A tyrosine on one of the target's helices sits among side chains from two different nanobody loops, with an exposed strand edge nearby. It belongs to a bacterial aldehyde ferredoxin oxidoreductase C-terminal domain-containing protein.

The target sequence: MKHELWTEGEKSQTFCLSGPRGDSARGLLGPGAKLAWTCEASSYFEAMTKYYEYMGWGEYKSGFPEQDKKTYKELGWE

The starting nanobody: DVQLVESGGGLVQPGGSLRLSCVASGFFVSGYWMGWVRQAPGKGLEWVSEIDSDGTPNYADSVKGRFAISRDNAKNTLYLQMNRLKPEDTAVYYCARGEKRGPVILYAGQGTQVTVSS

Computed backbone of the complex, before any changes:
């Protein structure tokens, strides 16, 4: 599934799914927000791993890796 | 699906208190960085409080000593206790799931209005 990274100024970020499941976070964006990056990922864990790599934050560590590694297909979102 | 539902907002006089609640579904709050974001009229978003997966709280300077974040893992609920409220605390308050490495919003609720006015 496609993920979007939105930036608003230098300090505000939103990282969300492109579809309806990202609407709650995307709905908080102001008029100055810009789409900075997108990625494809099959799970939340994969998406966060790519986001961390893009940001240069090193390895993503999940608090609930079994939940976060479930694919969007396994969750019935695709 | 992931859902966050805020409640407990309202109209309160300066010096008063409110307790906000956020019920989460689709994930366990104990596993994630969680917080409260507010938007005052005509202003941008401000992270006011956050709680790490280990339970460590953090606060914006503007609310430090007045606000207290907590969670109840058994109820999957996040709380914000707001004391000594000021007119400048007037905002819509959103419960948000974020990330420790930076001020990022991943999921948010619909918000609850807090109005501090005489």

Every structure and binding outcome here is computed rather than measured. Numbering runs sequentially along each chain, with no antibody scheme, and each candidate is built from and compared with the incumbent, the best design so far.

That tyrosine is target Y44, initially met by the binder's Y32, R97 and L106. The binder's long CDR3 loop also pairs backbone to backbone with the target strand at Q13 and F15.

S30→G/G31→A/P103→W is predicted to improve binding. Binder A31 now rests against target F64, which glycine only grazed, while G30 makes no lasting contact. Binder W103 skims target K11 and Q13 without proline's backbone hydrogen bond to Q13, and binder R97 leaves target Y44. Alanine's methyl may help, but the edits cannot be separated. All three carry forward.

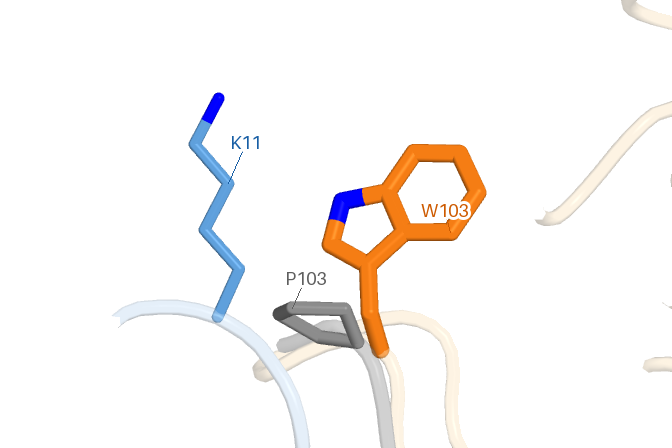
P103→W beside target K11, with the old side chain gray, the new one orange and the target blue. In every panel, a dashed line is a polar contact in that particular model; the discussion ignores those that don't recur across predictions.

My guess is that R101→G greatly weakens binding, going by the predicted complex. Arginine lies against target W57 and hydrogen-bonds to its backbone. Glycine does neither, and may also loosen the loop. R101 stays.

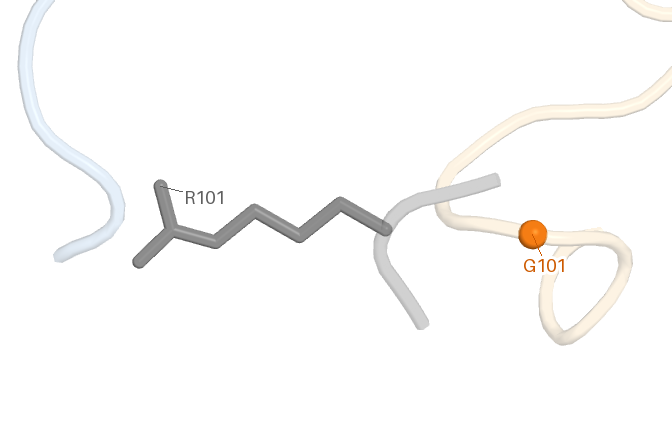
R101→G, with the old binder laid onto the new pose and no target residue near enough to draw.

The W33→H/I105→M candidate shows sharply reduced predicted binding, with no reliable placement on the target. In the incumbent, W33 has no consistent contact, whereas I105 pairs with the backbone of target Q13 and F15 and leans on A25. That makes methionine a suspect, though either edit could be responsible.

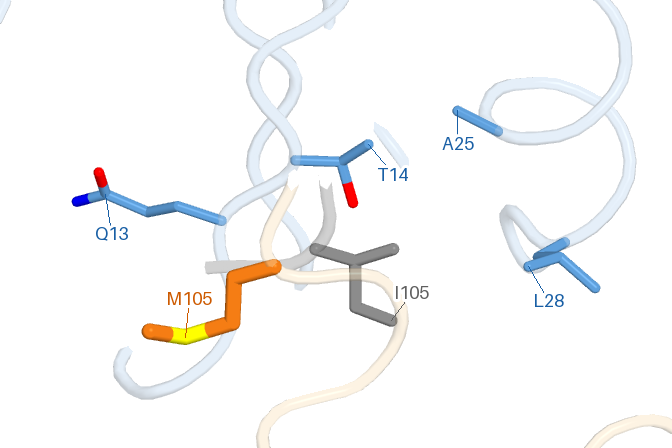
I105→M among target Q13, T14, A25 and L28.

With I105→L alone, interaction is predicted to be strongly disfavoured, and the pose is again uncertain. Leucine matches isoleucine in size but branches farther from the backbone. Isoleucine's beta branching plausibly suits both strand pairing and the fit against target A25, so it stays.

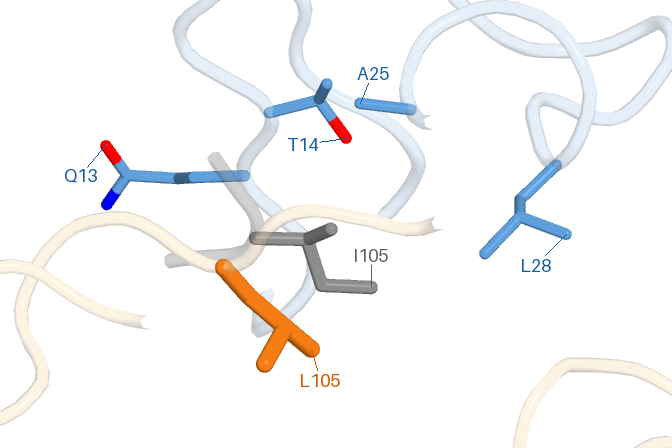
I105→L laid onto the incumbent's pose, near target Q13, T14, A25 and L28.

Think of Y107→F as a downgrade to predicted binding. Tyrosine brushes target L17, R21, S24, A25 and W77; without its hydroxyl, the ring no longer reaches L17 or W77. Binder D1 also stops packing against target R21. These light contacts may add up to more than they seem.

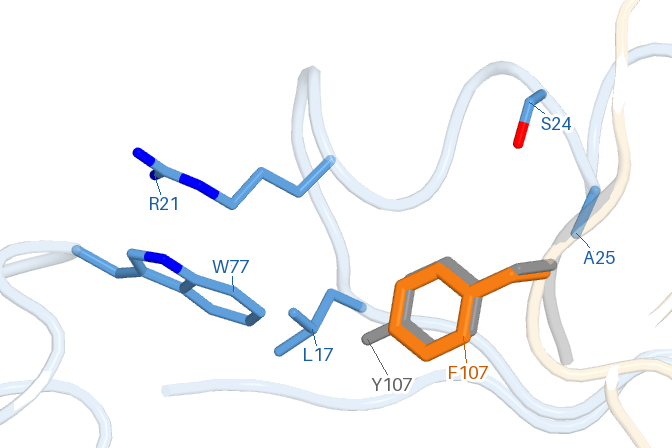
Y107→F among target L17, R21, S24, A25 and W77.

Given Y32→F/L106→Q, the binder is expected to bind more readily. Position 32 trades its hydrogen bond to target D68 for packing against Y44 and Q67. At 106, leucine lay against target F15 and Y44; glutamine keeps the Y44 contact and adds a hydrogen bond, a natural match for a tyrosine hydroxyl. Both edits enter the incumbent, their separate effects unresolved.

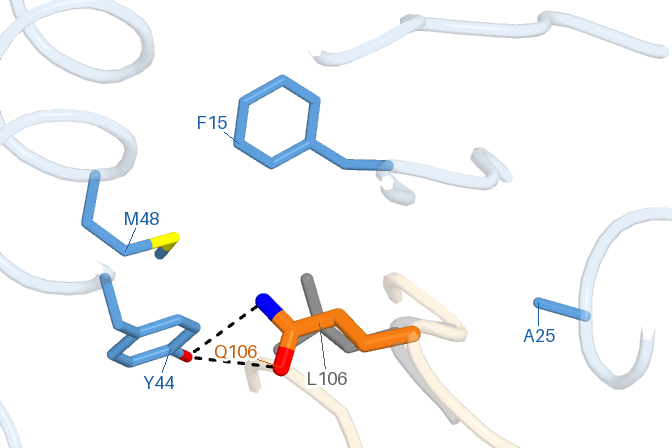
L106→Q with target F15, A25, Y44 and M48.

E99→Y is predicted to impair binding severely. Glutamate lies along target M48 and Y52 and hydrogen-bonds to Y52, while the candidate finds no convincing pose. A bulky ring seems a poor substitute for a slender hydrogen-bond acceptor.

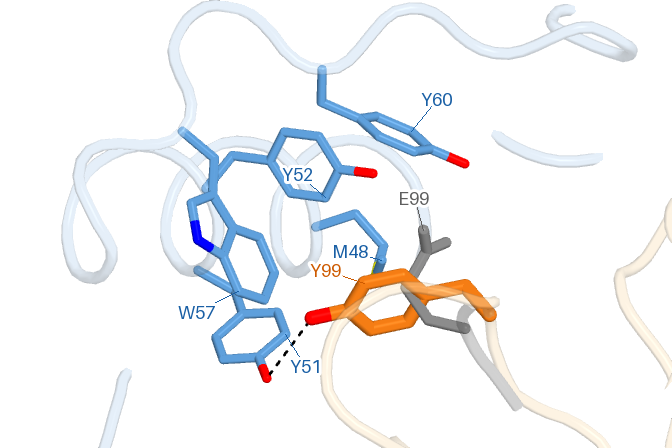
E99→Y near target M48, Y51, Y52, W57 and Y60.

I expect R101→P to weaken binding greatly. Proline still meets target W57, but loses arginine's hydrogen bond to that backbone and its contact with target Y52. As with glycine, the missing reach and hydrogen-bond donor are likely causes.

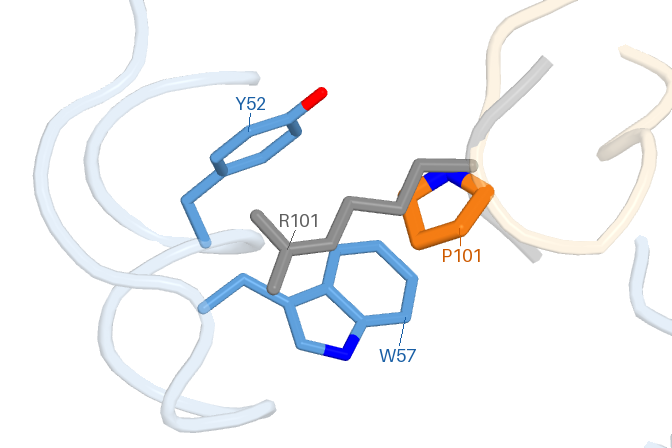
R101→P beside target Y52 and W57.

The V104→Y/Q106→W/Y107→D candidate shows much poorer modelled binding and cannot be placed with confidence. Large rings replace the valine against target Q13, T14, F15 and Y51 and the glutamine bonded to target Y44, while a charge arrives at 107. Crowding is plausible, but no single edit can be blamed.

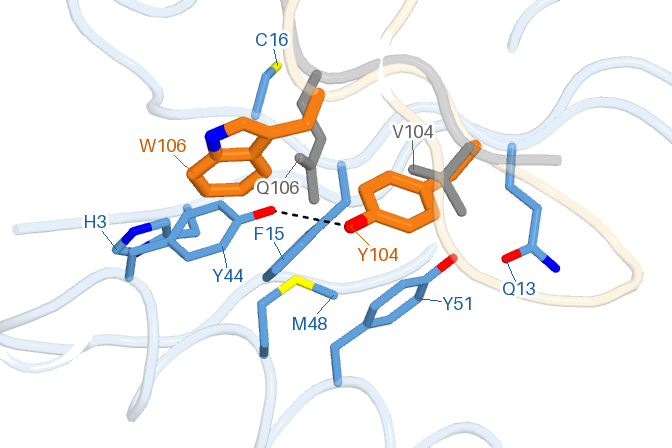
V104→Y/Q106→W among target residues including Q13, F15, Y44, M48 and Y51.

Under Y107→Q, interaction is predicted to be disfavoured. Glutamine replaces tyrosine's glancing contacts with hydrogen bonds to target S24 and the backbone of R21. That looks like a gain, so the contacts do not explain the result. Y107 stays.

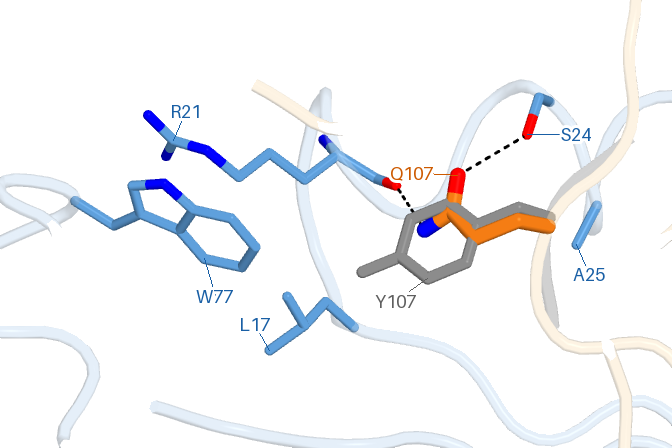
Y107→Q with target L17, R21, S24, A25 and W77.

Consider A31→D/E99→F/R101→M a major downgrade to computed binding, with no dependable pose. It puts a charge where alanine met target F64 and removes the side chains that hydrogen-bond to target Y52 and W57. Any of these could hurt.

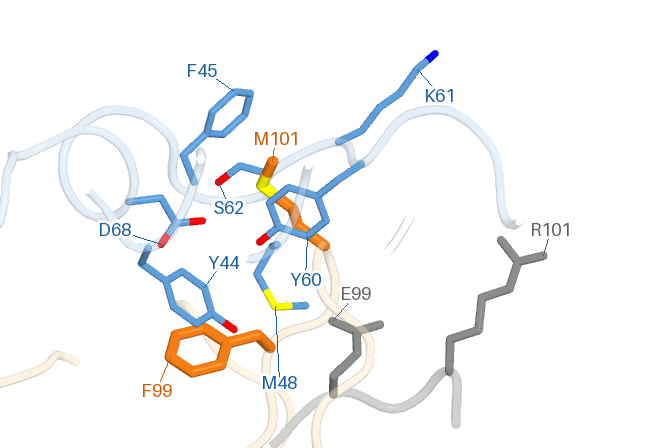
E99→F/R101→M laid onto the incumbent's pose, near target residues including Y44, M48 and Y60.

With F32→Y, the binder is predicted to bind more readily. Phenylalanine offered only packing, against target Y44 and Q67; the restored hydroxyl donates a hydrogen bond to target D68, although binder F28 eases away from target F64. This becomes the incumbent. It differs from the first candidate only by L106→Q, which points to glutamine as the source of the earlier paired gain.

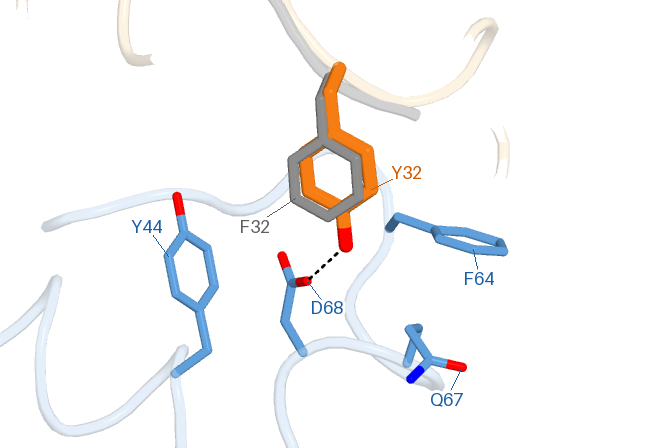
F32→Y among target Y44, F64, Q67 and D68.

A31→V/G102→S is expected to impair binding. Valine meets target F64 much as alanine does. Serine settles against target W57, which glycine only skimmed, but binder R101 loses its hydrogen bond to that residue's backbone. The lost bond may be the cost, though valine cannot be ruled out. Neither edit is kept.

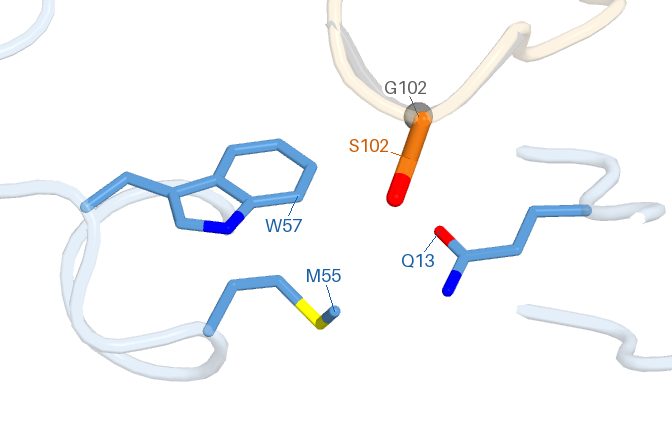
G102→S beside target Q13, M55 and W57.

My reading of the prediction is that V104→S strengthens binding. Valine touches target Q13, T14, F15 and Y51, whereas serine keeps only Q13. Meanwhile binder E99 gains contact with target Y51, so the smaller side chain may let the loop settle differently. Serine joins the incumbent.

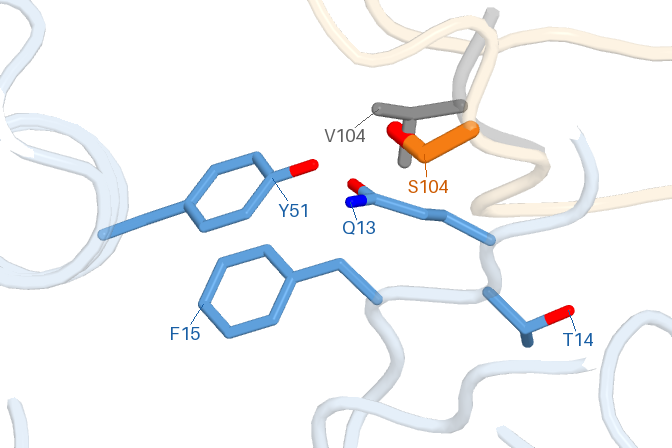
V104→S with target Q13, T14, F15 and Y51.

The S104→K candidate shows far weaker predicted binding and no trustworthy pose. Where serine tucks against target Q13, a long, charged lysine may simply lack room. S104 stays.

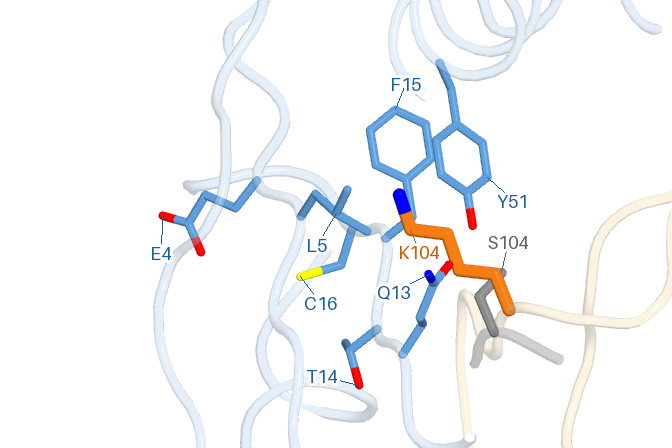
S104→K laid onto the incumbent's pose, near target residues including Q13, T14, F15 and Y51.

Under E99→I/W103→Q, interaction is expected to be heavily disfavoured, and the complex is poorly defined. Binder W103 only grazed target K11 and Q13, but E99 lay against target M48, Y51 and Y52. Isoleucine cannot reproduce its hydrogen bond to Y52, which seems the likelier problem, though the edits are not tested apart.

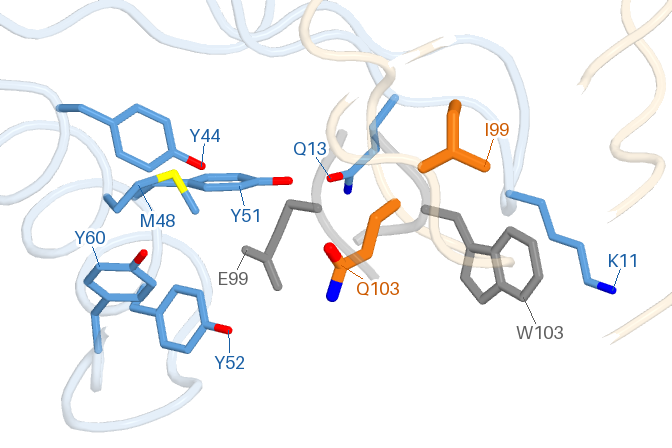
E99→I/W103→Q laid onto the incumbent's pose, near target residues including K11, Q13, M48, Y51 and Y52.

Think of F28→P/I105→T as a steep downgrade to predicted binding, leaving no credible pose. Binder F28 only brushed target F64 and Q67, though proline could reshape its loop. Threonine keeps isoleucine's beta branching but offers target A25 a smaller, more polar surface. Either could matter, and neither is kept.

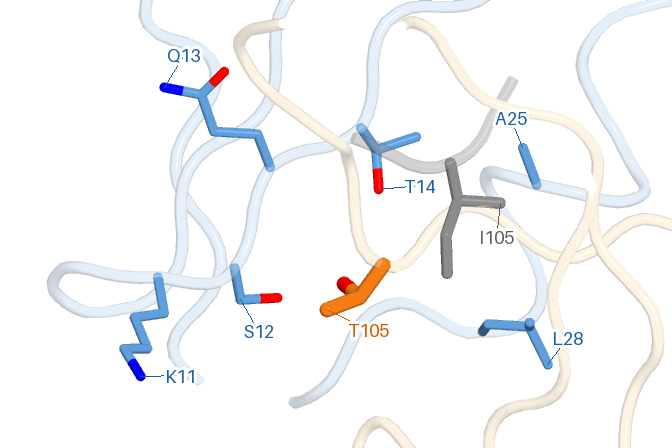
I105→T laid onto the incumbent's pose, near target residues including Q13, T14, A25 and L28.

The best design overall carries S30→G/G31→A/P103→W/V104→S/L106→Q. Its interface is confidently modelled, and its predicted binding ranks far above the start's.

Its sequence: DVQLVESGGGLVQPGGSLRLSCVASGFFVGAYWMGWVRQAPGKGLEWVSEIDSDGTPNYADSVKGRFAISRDNAKNTLYLQMNRLKPEDTAVYYCARGEKRGWSIQYAGQGTQVTVSS

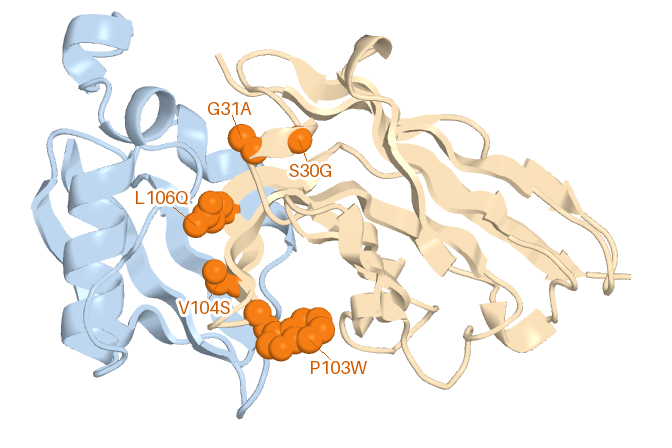
The whole final complex, with the target pale blue, the binder pale orange and side chains that differ from the start as orange spheres.

The predictions favour a binder whose CDR3 pairs with the target strand at Q13 and F15, using isoleucine at 105 and a small serine at 104. Around that, they favour polar side chains that both pack and hydrogen-bond: binder E99 with target Y52, binder R101 with target W57, binder Q106 with target Y44, and binder Y32 with target Q67 and D68. At the margins, binder A31 rests on target F64, binder D1 forms a salt bridge with target R21, and binder L45, Y94 and A108 cover target L28, although none of these is tested alone.

The models argue against bulk at 104, hydrophobic or aromatic replacements at 99, and giving up arginine at 101. They also discourage two swaps that look harmless: leucine for isoleucine at 105, and phenylalanine for tyrosine at 107.